# A minibinder for a DUF222 domain-containing protein

The target is a DUF222 domain-containing protein from Gordonia jinhuaensis.

Target sequence: MSLVEQSVESDPDLSALGLPESLDEVDAAGLGEVVVRARRAGALMDWHRLRAMAEVFERLVAPYAEEDRRVYDAHARAANEIAMMLGRSQAGVETELMDAAHLFAGLPHVAQCLHDGVITGGHIRTIIARTALVGGQEYAPLVDDELAEALRRQGSWSLQRLRDERVRWFV

Starting binder sequence: MTKEEYEIIERFAEEGEKAENIDKPFLEVSDIVLGNLKDLKEVDPELYRRVMKLVHKFILGEHYDELLN

Modelled complex:
């Protein structure tokens, strides 16, 4: 199979994400499931994007952490390369690199909530920024544990409510 | 916000405004105000729960009602 034929046939593998290739044969109950699965798939993609950015930071920036000038230059260079590839501002990518590194180093249980679709990438930016103001380095593990536990508990309960509402909706 | 939540916030603000604490993160100030926060879960679980609720409200901001309420 040629690369050209593979490119034409290489729509995203939606079945691997639990998503149908077409909505034409999906009934109303199935549409609700597609919405939930699509939200979870988006959160998983946000997790992978942030994981990769954290890895960039850990490999290209963190080794210079003891040398203020060198760490500043390494951070700027790493961000500039990503920003050029994405057509984004360097300053914005600098922030995202730091946020990603903080998430995976300081908030691994919250990061797992993102991976599992309990929260989305939209929630993560707020959590990371405000955790730094609240917990600092010392209390980040406590905040991570307590917040992730609360999110998972409520996520379980919300899922049960969604299923109950779906039954009423289609009866 | 409950009266108890305002009282907690006021105690933290009072302590946090002192010169020696002005640059400390919120939960480091809470150690000063409430004693060891990690021990508080065992000693006064109701107060611990209220403090954690305030922490979650602050961290989640506009997302708190969506995610935890």
């Amino acid at each position: 199979m040629s690369l050209v034929e593979q490119s034409v046939e290489s729509d995203p593998d939606l079945s691997a994400l639990g998503l149908p290739e077409s909505l034409d044969e999906v009934d109303a109950a199935g549409l609700g499931e597609v919405v939930v699965r699509a939200r979870r798939a988006g959160a998983l993609m946000d997790w992978h994007r942030l994981r990769a950015m954290a890895e960039v930071f850990e490999r290209l920036v963190a080794p210079y952490a003891e040398e203020d000038r060198r760490v500043y230059d390494a951070h700027a260079r790493a961000a500039n390369e990503i920003a050029m590839m994405l057509g984004r501002s360097q300053a914005g990518v600098e922030t995202e690199l730091m946020d990603a590194a903080h998430l995976f180093a300081g908030l691994p249980h919250v990061a797992q909530c993102l991976h599992d679709g309990v929260i989305t990438g939209g929630h993560i930016r707020t959590i990371i920024a405000r955790t730094a103001l609240v917990g600092g380095q010392e209390y980040a593990p406590l905040v991570d544990d307590e917040l992730a536990e609360a999110l998972r508990r409520q996520g379980s309960w919300s899922l049960q409510r969604l299923r109950d509402e779906r039954v009423r909706w289609f009866v | 916000m409950t009266k108890e939540e305002y009282e907690i916030i006021e105690r933290f603000a009072e302590e946090g405004e002192k010169a020696e604490n002005i640059d400390k993160p919120f939960l480091e100030v809470s150690d000063i105000v409430l004693g060891n926060l990690k021990d508080l879960k065992e000693v006064d679980p109701e107060l611990y729960r209220r403090v954690m609720k305030l922490v979650h409200k602050f961290i989640l901001g506009e997302h708190y009602d969506e995610l935890l309420n």

Every structure and outcome we discuss is a computed prediction, and none has been checked by experiment.

## The binder's second and third helices

We begin with I59→V. The binder's I59 sits in helix 3 and rests against the target's I127, R130 and T131. The edit is predicted to be tolerated, with no real gain, so the starting sequence remains our working design. Valine still reaches I127 and R130 but lets go of T131, while the binder's V55 picks up the target's V143. Valine is branched and nonpolar like isoleucine, just one carbon smaller, and that resemblance probably preserves enough of the fit.

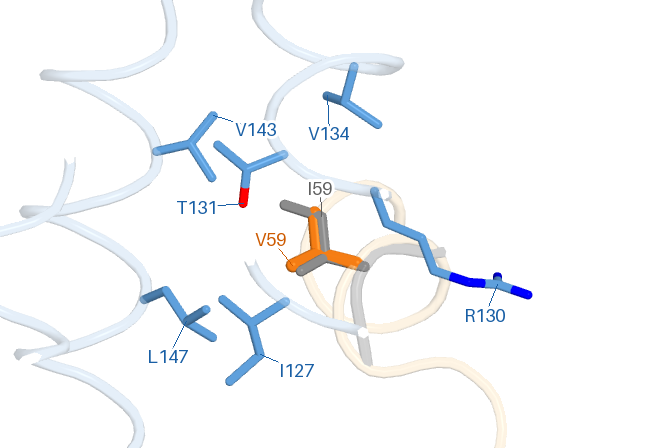
I59→V is shown with the old side chain in gray, the new one in orange, and target residues including I127, R130 and T131 in blue. The close-ups each come from a single predicted structure, whose polar contacts are dashed; the discussion ignores those that don't recur across predictions.

Trial 2 combines K41→E and L60→F. In helix 2, the binder's K41 forms a salt bridge with the target's E146, and in helix 3, its L60 lies against the target's I127 and L147. The pair is predicted to be severely damaging, and we keep neither edit. No reliable bound arrangement emerges, so there are no new contacts to inspect. Glutamate would face a charge of its own sign, and a rigid phenyl ring might crowd the space that leucine fills. Either could be responsible, and this trial cannot separate them.

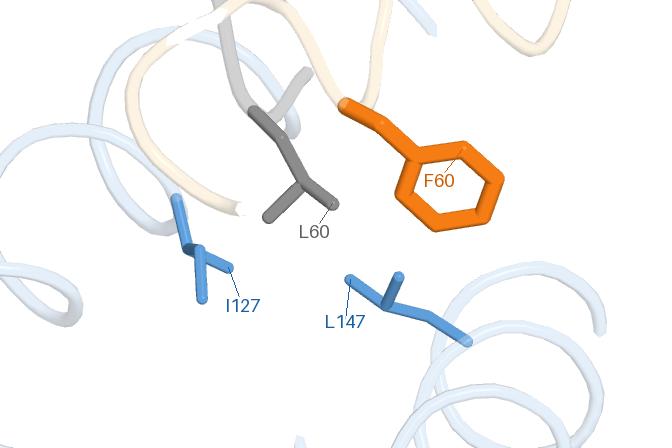
L60→F appears beside the target's I127 and L147, with the variant overlaid on the earlier design's pose.

## Toward the binder's N-terminus

Now consider F26→Q, in helix 2. The binder's F26 leans on the target's V134, and its backbone hydrogen bonds to the backbones of L133 and V134. This variant is predicted to bind far more tightly, and it becomes the working design.

Curiously, the glutamine makes no consistent contact with the target. Its binder neighbours lose contacts too: P25 leaves the target's G136, and L27 gives up both its packing and its backbone hydrogen bond with V134. Meanwhile, the binder's L34 meets the target's Y139, and its H63 gains a hydrogen bond to the target's T126. The benefit may therefore come from the way the rest of the binder settles in this particular sequence.

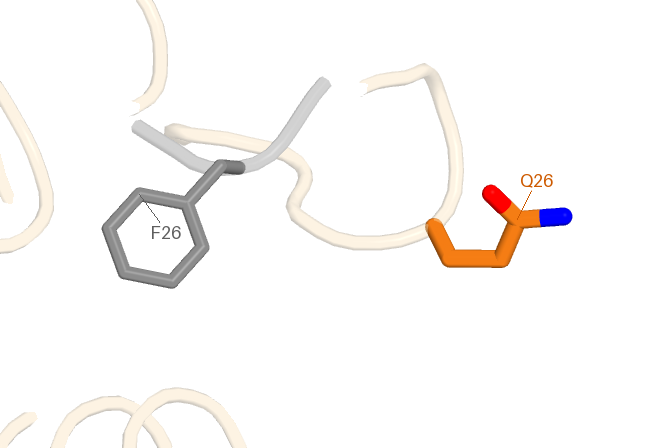
F26→Q is shown with the old binder overlaid on the new pose and no target residue near enough to draw.

Trial 4 is D23→S, at a helix 2 position whose backbone hydrogen bonds to the target's R130. Predicted affinity is essentially unchanged, and we keep the aspartate. Serine only grazes R130, which suggests that close contact here adds little to this version of the interface.

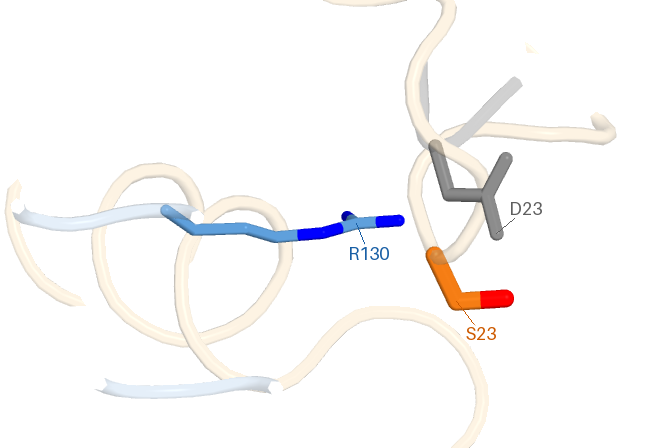
D23→S is drawn next to the target's R130.

With K3→E, we reverse a charge in the binder's helix 1, where the lysine has no lasting contact with the target. The variant ranks about the same, and the working design stays as it is. Glutamate does not engage the target either, so the charge is presumably too remote to matter.

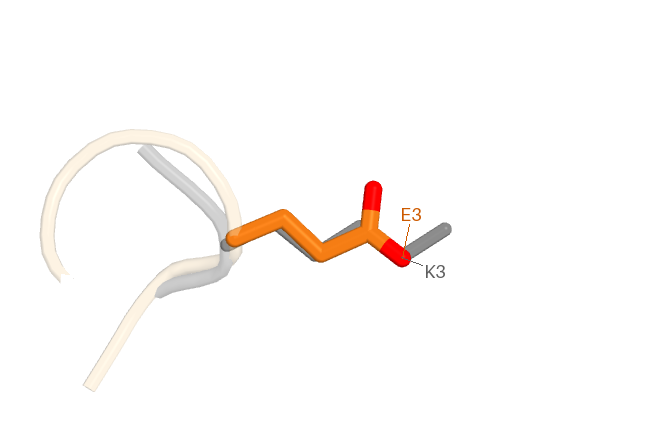
K3→E is shown with no target residue close enough to appear.

## Position 24 and the binder's fourth helix

Trial 6 brings together K24→E and H63→F. The binder's K24, in helix 2, has no regular partner on the target. Its H63, in helix 4, lies against the target's H123 and T126 and hydrogen bonds to the latter. Together the edits are predicted to be tolerated, though neither is carried forward. E24 stays clear of the target, and F63 keeps the packing against H123 and T126 without the hydrogen bond. One flat ring can plausibly stand in for another here, at least in this combination.

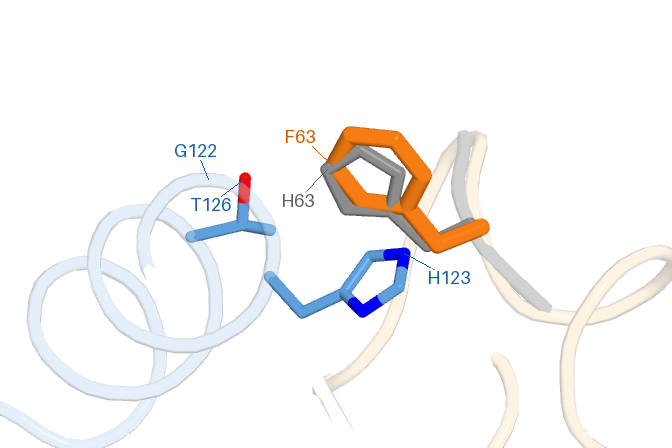
H63→F is shown among the target's G122, H123 and T126.

What happens with K24→E alone? We replace the same lysine, which has no steady hold on the target, and leave H63 in place. This variant is expected to be a much weaker binder, and we set it aside. The prediction no longer settles on a trustworthy complex. The contacts do not explain this, nor why the same glutamate is accepted alongside F63. Evidently the predicted effect of an edit can depend heavily on the rest of the sequence.

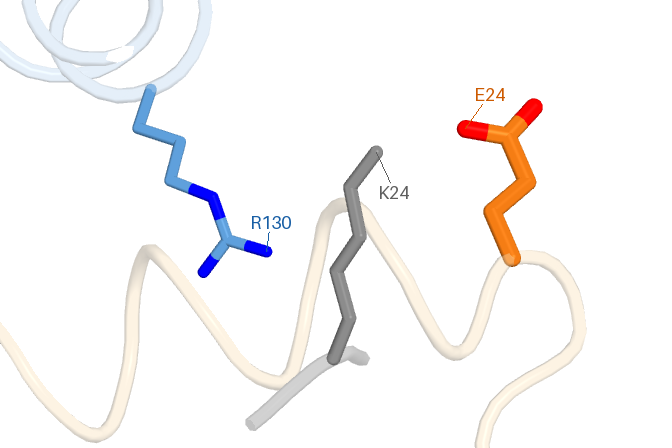
K24→E appears near the target's R130, with the variant superimposed on the earlier design's pose.

Next comes L68→A, near the end of helix 4, where the binder's leucine nestles against the target's A150 and L151. The edit is expected to reduce affinity sharply, so leucine stays. Alanine loses both partners and merely brushes the target's Q154. The binder's L60 gains a contact with L151, apparently without making up the difference. A methyl group is probably too small to cover this nonpolar patch.

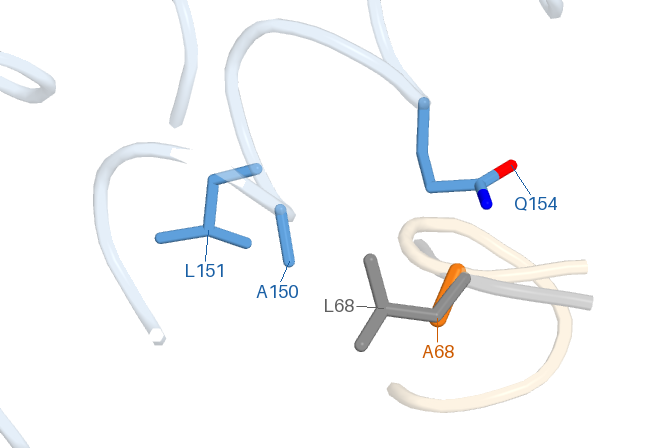
L68→A is drawn with the target's A150, L151 and Q154.

At the same position, trial 9 tests L68→P, again replacing the leucine that covers the target's A150 and L151. It ranks far worse than the working design and is dropped. This time the binder cannot be placed with any confidence. Proline lacks leucine's reach, and it also has no backbone NH for helical hydrogen bonding, so it may both uncover the patch and disturb the end of the helix.

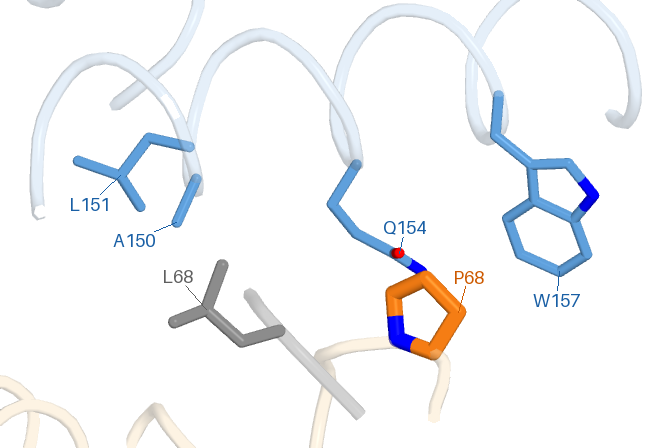
L68→P is shown near the target's A150, L151, Q154 and W157, with the variant overlaid on the earlier design's pose.

## Along helix 2 and at the tip of helix 4

Trial 10 makes two edits in the binder's helix 2, K24→M and L34→K. K24 has no stable target contact, while L34 rests on the target's Y139. The variant is predicted to bind more weakly, and the working design is unchanged.

M24 finds no partner. K34 still lies against Y139 and adds a hydrogen bond to the backbone of the target's L133. The whole binder shifts: its M52 and V55 meet the target's V143, and its I59 loses the target's T131. Putting a charge into a largely nonpolar contact may cost more than the hydrogen bond returns, but we cannot rule out the edit at position 24 as the cause.

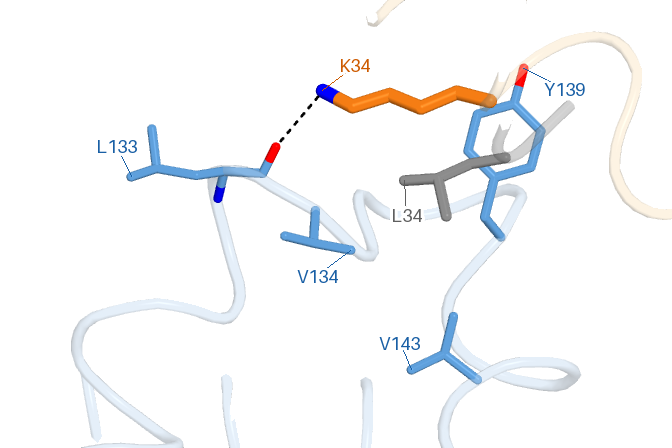
L34→K is shown with the target's L133, V134, Y139 and V143.

Staying in helix 2, we try S30→K, where the binder's serine makes no persistent contact. No appreciable change in affinity is expected, and we retain serine. The lysine just skims the target's L133, a nonpolar side chain that offers its charge no partner, so it probably has little to add.

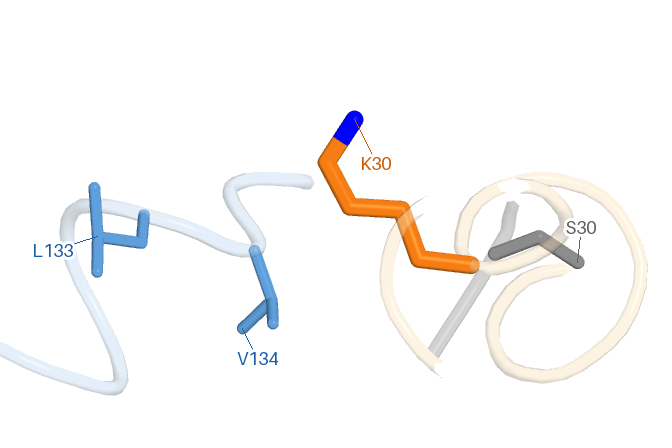
S30→K is drawn beside the target's L133 and V134.

Trial 12 pairs K24→E with L67→I. The binder's K24 still has no fixed target partner, whereas its L67, in helix 4, fits against the target's I119, H123 and L151. The combination is predicted to be highly damaging and is not kept. It yields no dependable bound structure. Isoleucine branches closer to the backbone than leucine and might fit differently, but K24→E alone gives the same kind of result, so we learn little about position 67.

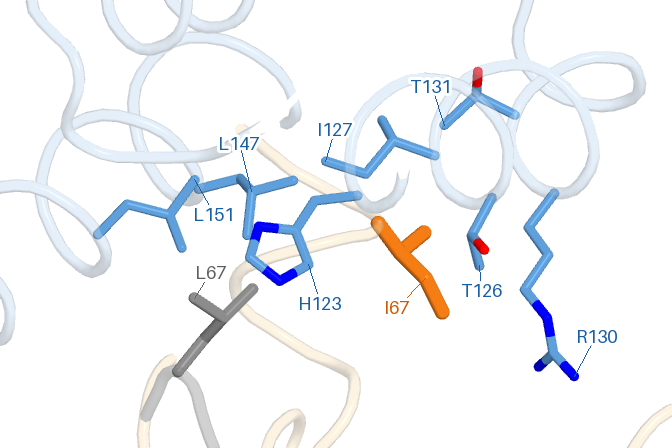
L67→I appears with target residues including H123, I127 and L151, with the variant superimposed on the earlier design's pose.

Now we take P25→I and G35→P together, both in the binder's helix 2. In the working design, P25 has no sustained target contact and G35 only lightly touches the target's Y139. The pair is expected to enhance affinity, and both edits enter the working design.

I25 remains away from the target, but P35 now sits against Y139. The binder's Q26 also reaches the target's L133, and its V29 and S30 reach V134. Proline offers a nonpolar ring that can lie against an aromatic face, and moving a proline from one position to another could reshape this stretch of backbone. Both ideas are plausible, but without the single edits we cannot divide the credit.

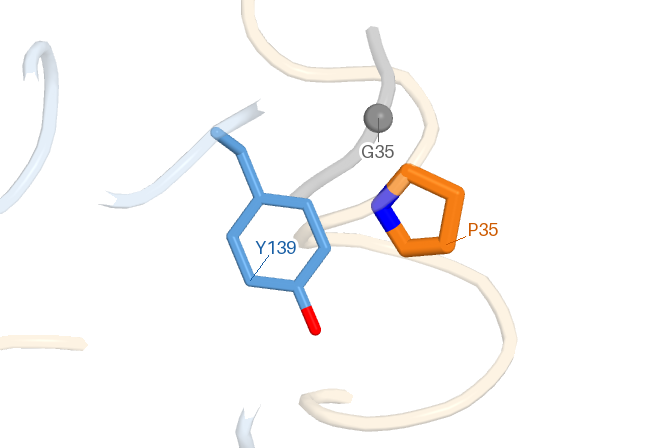
G35→P is shown next to the target's Y139.

Back in helix 4, trial 14 is L68→K, replacing the binder leucine that contacts the target's A150 and L151. The predicted result is much weaker binding, so we keep L68. Like alanine, lysine leaves that patch and makes only glancing contact with the target's Q154, although the binder's I59 gains the target's L147. Length alone seems insufficient. Taken together, alanine, proline and lysine suggest that this position needs a sizeable nonpolar side chain that is comfortable in a helix.

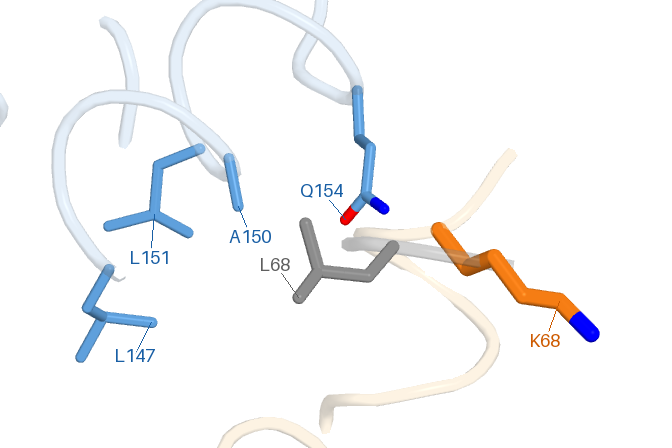
L68→K is drawn with the target's L147, A150, L151 and Q154.

## Position 26 and the face of helix 3

Trial 15 is Q26→F, which restores the binder's starting residue, now in the company of I25 and P35. The glutamine it replaces lies against the target's L133. The variant is expected to be a stronger binder and becomes the working design.

F26 rests on the target's V134, while the binder's V29 loses that residue and its L37 loses the target's L142. Notice that removing this phenylalanine is favored in trial 3, and putting it back is favored here. The edits at positions 25 and 35 have probably changed how this segment presents position 26 to the target.

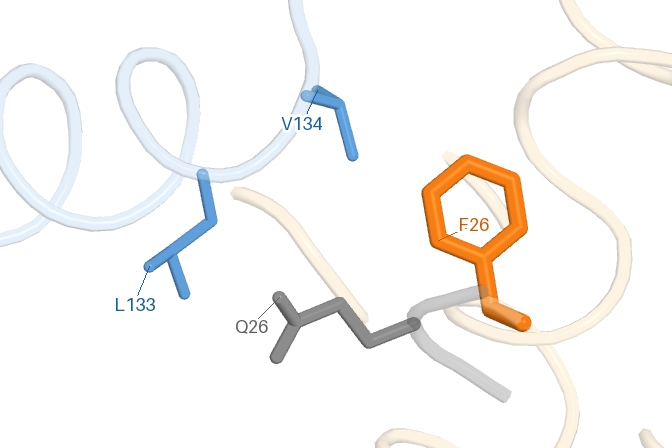
Q26→F is shown alongside the target's L133 and V134.

We follow with F26→T, replacing the binder ring that touches the target's V134. This edit is predicted to be tolerated, with no clear advantage, and F26 stays. Threonine makes no steady contact at all. Packing against V134 therefore cannot by itself explain why phenylalanine outranks glutamine in this background. The local backbone may matter, but the contacts leave the question open.

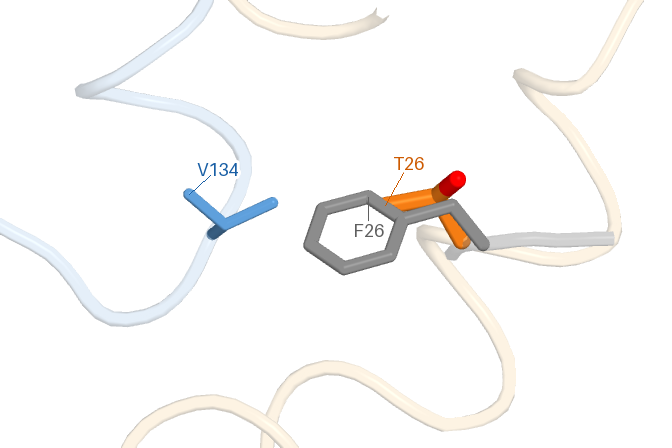
F26→T is drawn near the target's V134.

In helix 3, trial 17 tests H56→F, where the binder's histidine lies across the target's E146 and L147. The variant ranks about level with the working design, which we keep. Phenylalanine holds on to both partners, while the binder's Y48 loses its contact with the target's L142. The site seems to use the ring's shape more than histidine's polar atoms.

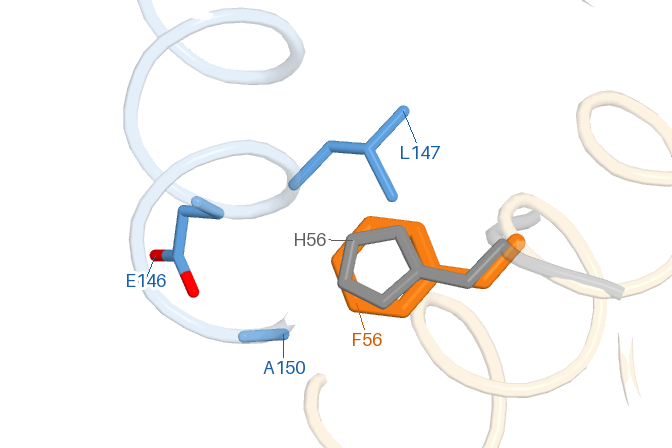
H56→F is shown with the target's E146, L147 and A150.

Trial 18 is I59→D. In the working design, this helix 3 isoleucine presses against the target's I127 and T131. The edit is expected to reduce affinity greatly, and isoleucine stays. No credible docked arrangement is found. Aspartate would bring a charge onto a mostly nonpolar surface, where shedding water is costly, and the target's nearby R130 apparently cannot compensate. Since valine is accepted earlier, nonpolar character probably matters more here than exact size.

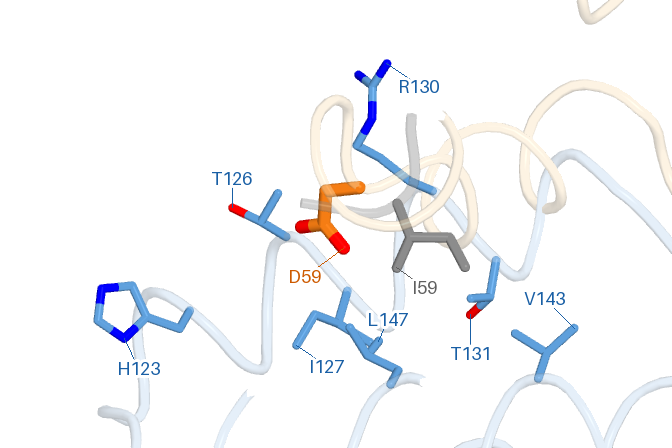
I59→D appears among target residues including I127, R130 and T131, with the variant overlaid on the earlier design's pose.

## What the target asks of a binder

The best design overall is the one from trial 15. It differs from the start only by P25→I and G35→P, yet it is predicted to bind far more tightly, with a confidently modelled interface.

Its sequence: MTKEEYEIIERFAEEGEKAENIDKIFLEVSDIVLPNLKDLKEVDPELYRRVMKLVHKFILGEHYDELLN

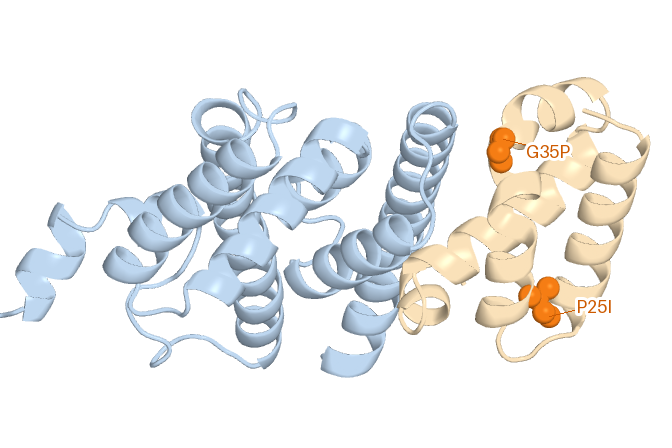
The whole final complex is shown with the target in pale blue, the binder in pale orange, and the side chains that differ from the start as orange spheres.

The predictions favor nonpolar coverage of the target's helical surface by the binder's helices 3 and 4. The clearest preferences are for leucine at binder position 68, against the target's A150 and L151, and for a branched nonpolar residue at 59, against I127. The binder's F58, L60 and L67 extend this surface, though no trial isolates their contributions. Rings suit binder positions 56 and 63, where phenylalanine can replace histidine, in the latter case tested only alongside K24→E.

Complementary polar groups accompany that core in the model. The binder's D23 pairs with the target's R130, its K41 and Y48 with E146, and its E66 with R39 and H123. Their individual worth is less certain, and serine at 23 is tolerated in an earlier design.

In helix 2, the predictions favor I25 and P35 as a pair, with L34 against the target's V134 and Y139 and either phenylalanine or threonine at 26. They disfavor aspartate at 59 and alanine, proline or lysine at 68, as well as the combinations K41→E with L60→F and K24→M with L34→K. Glutamate at 24 is risky despite its lack of contacts. As positions 24 and 26 both show, a preference predicted in one sequence is worth testing again once other residues change.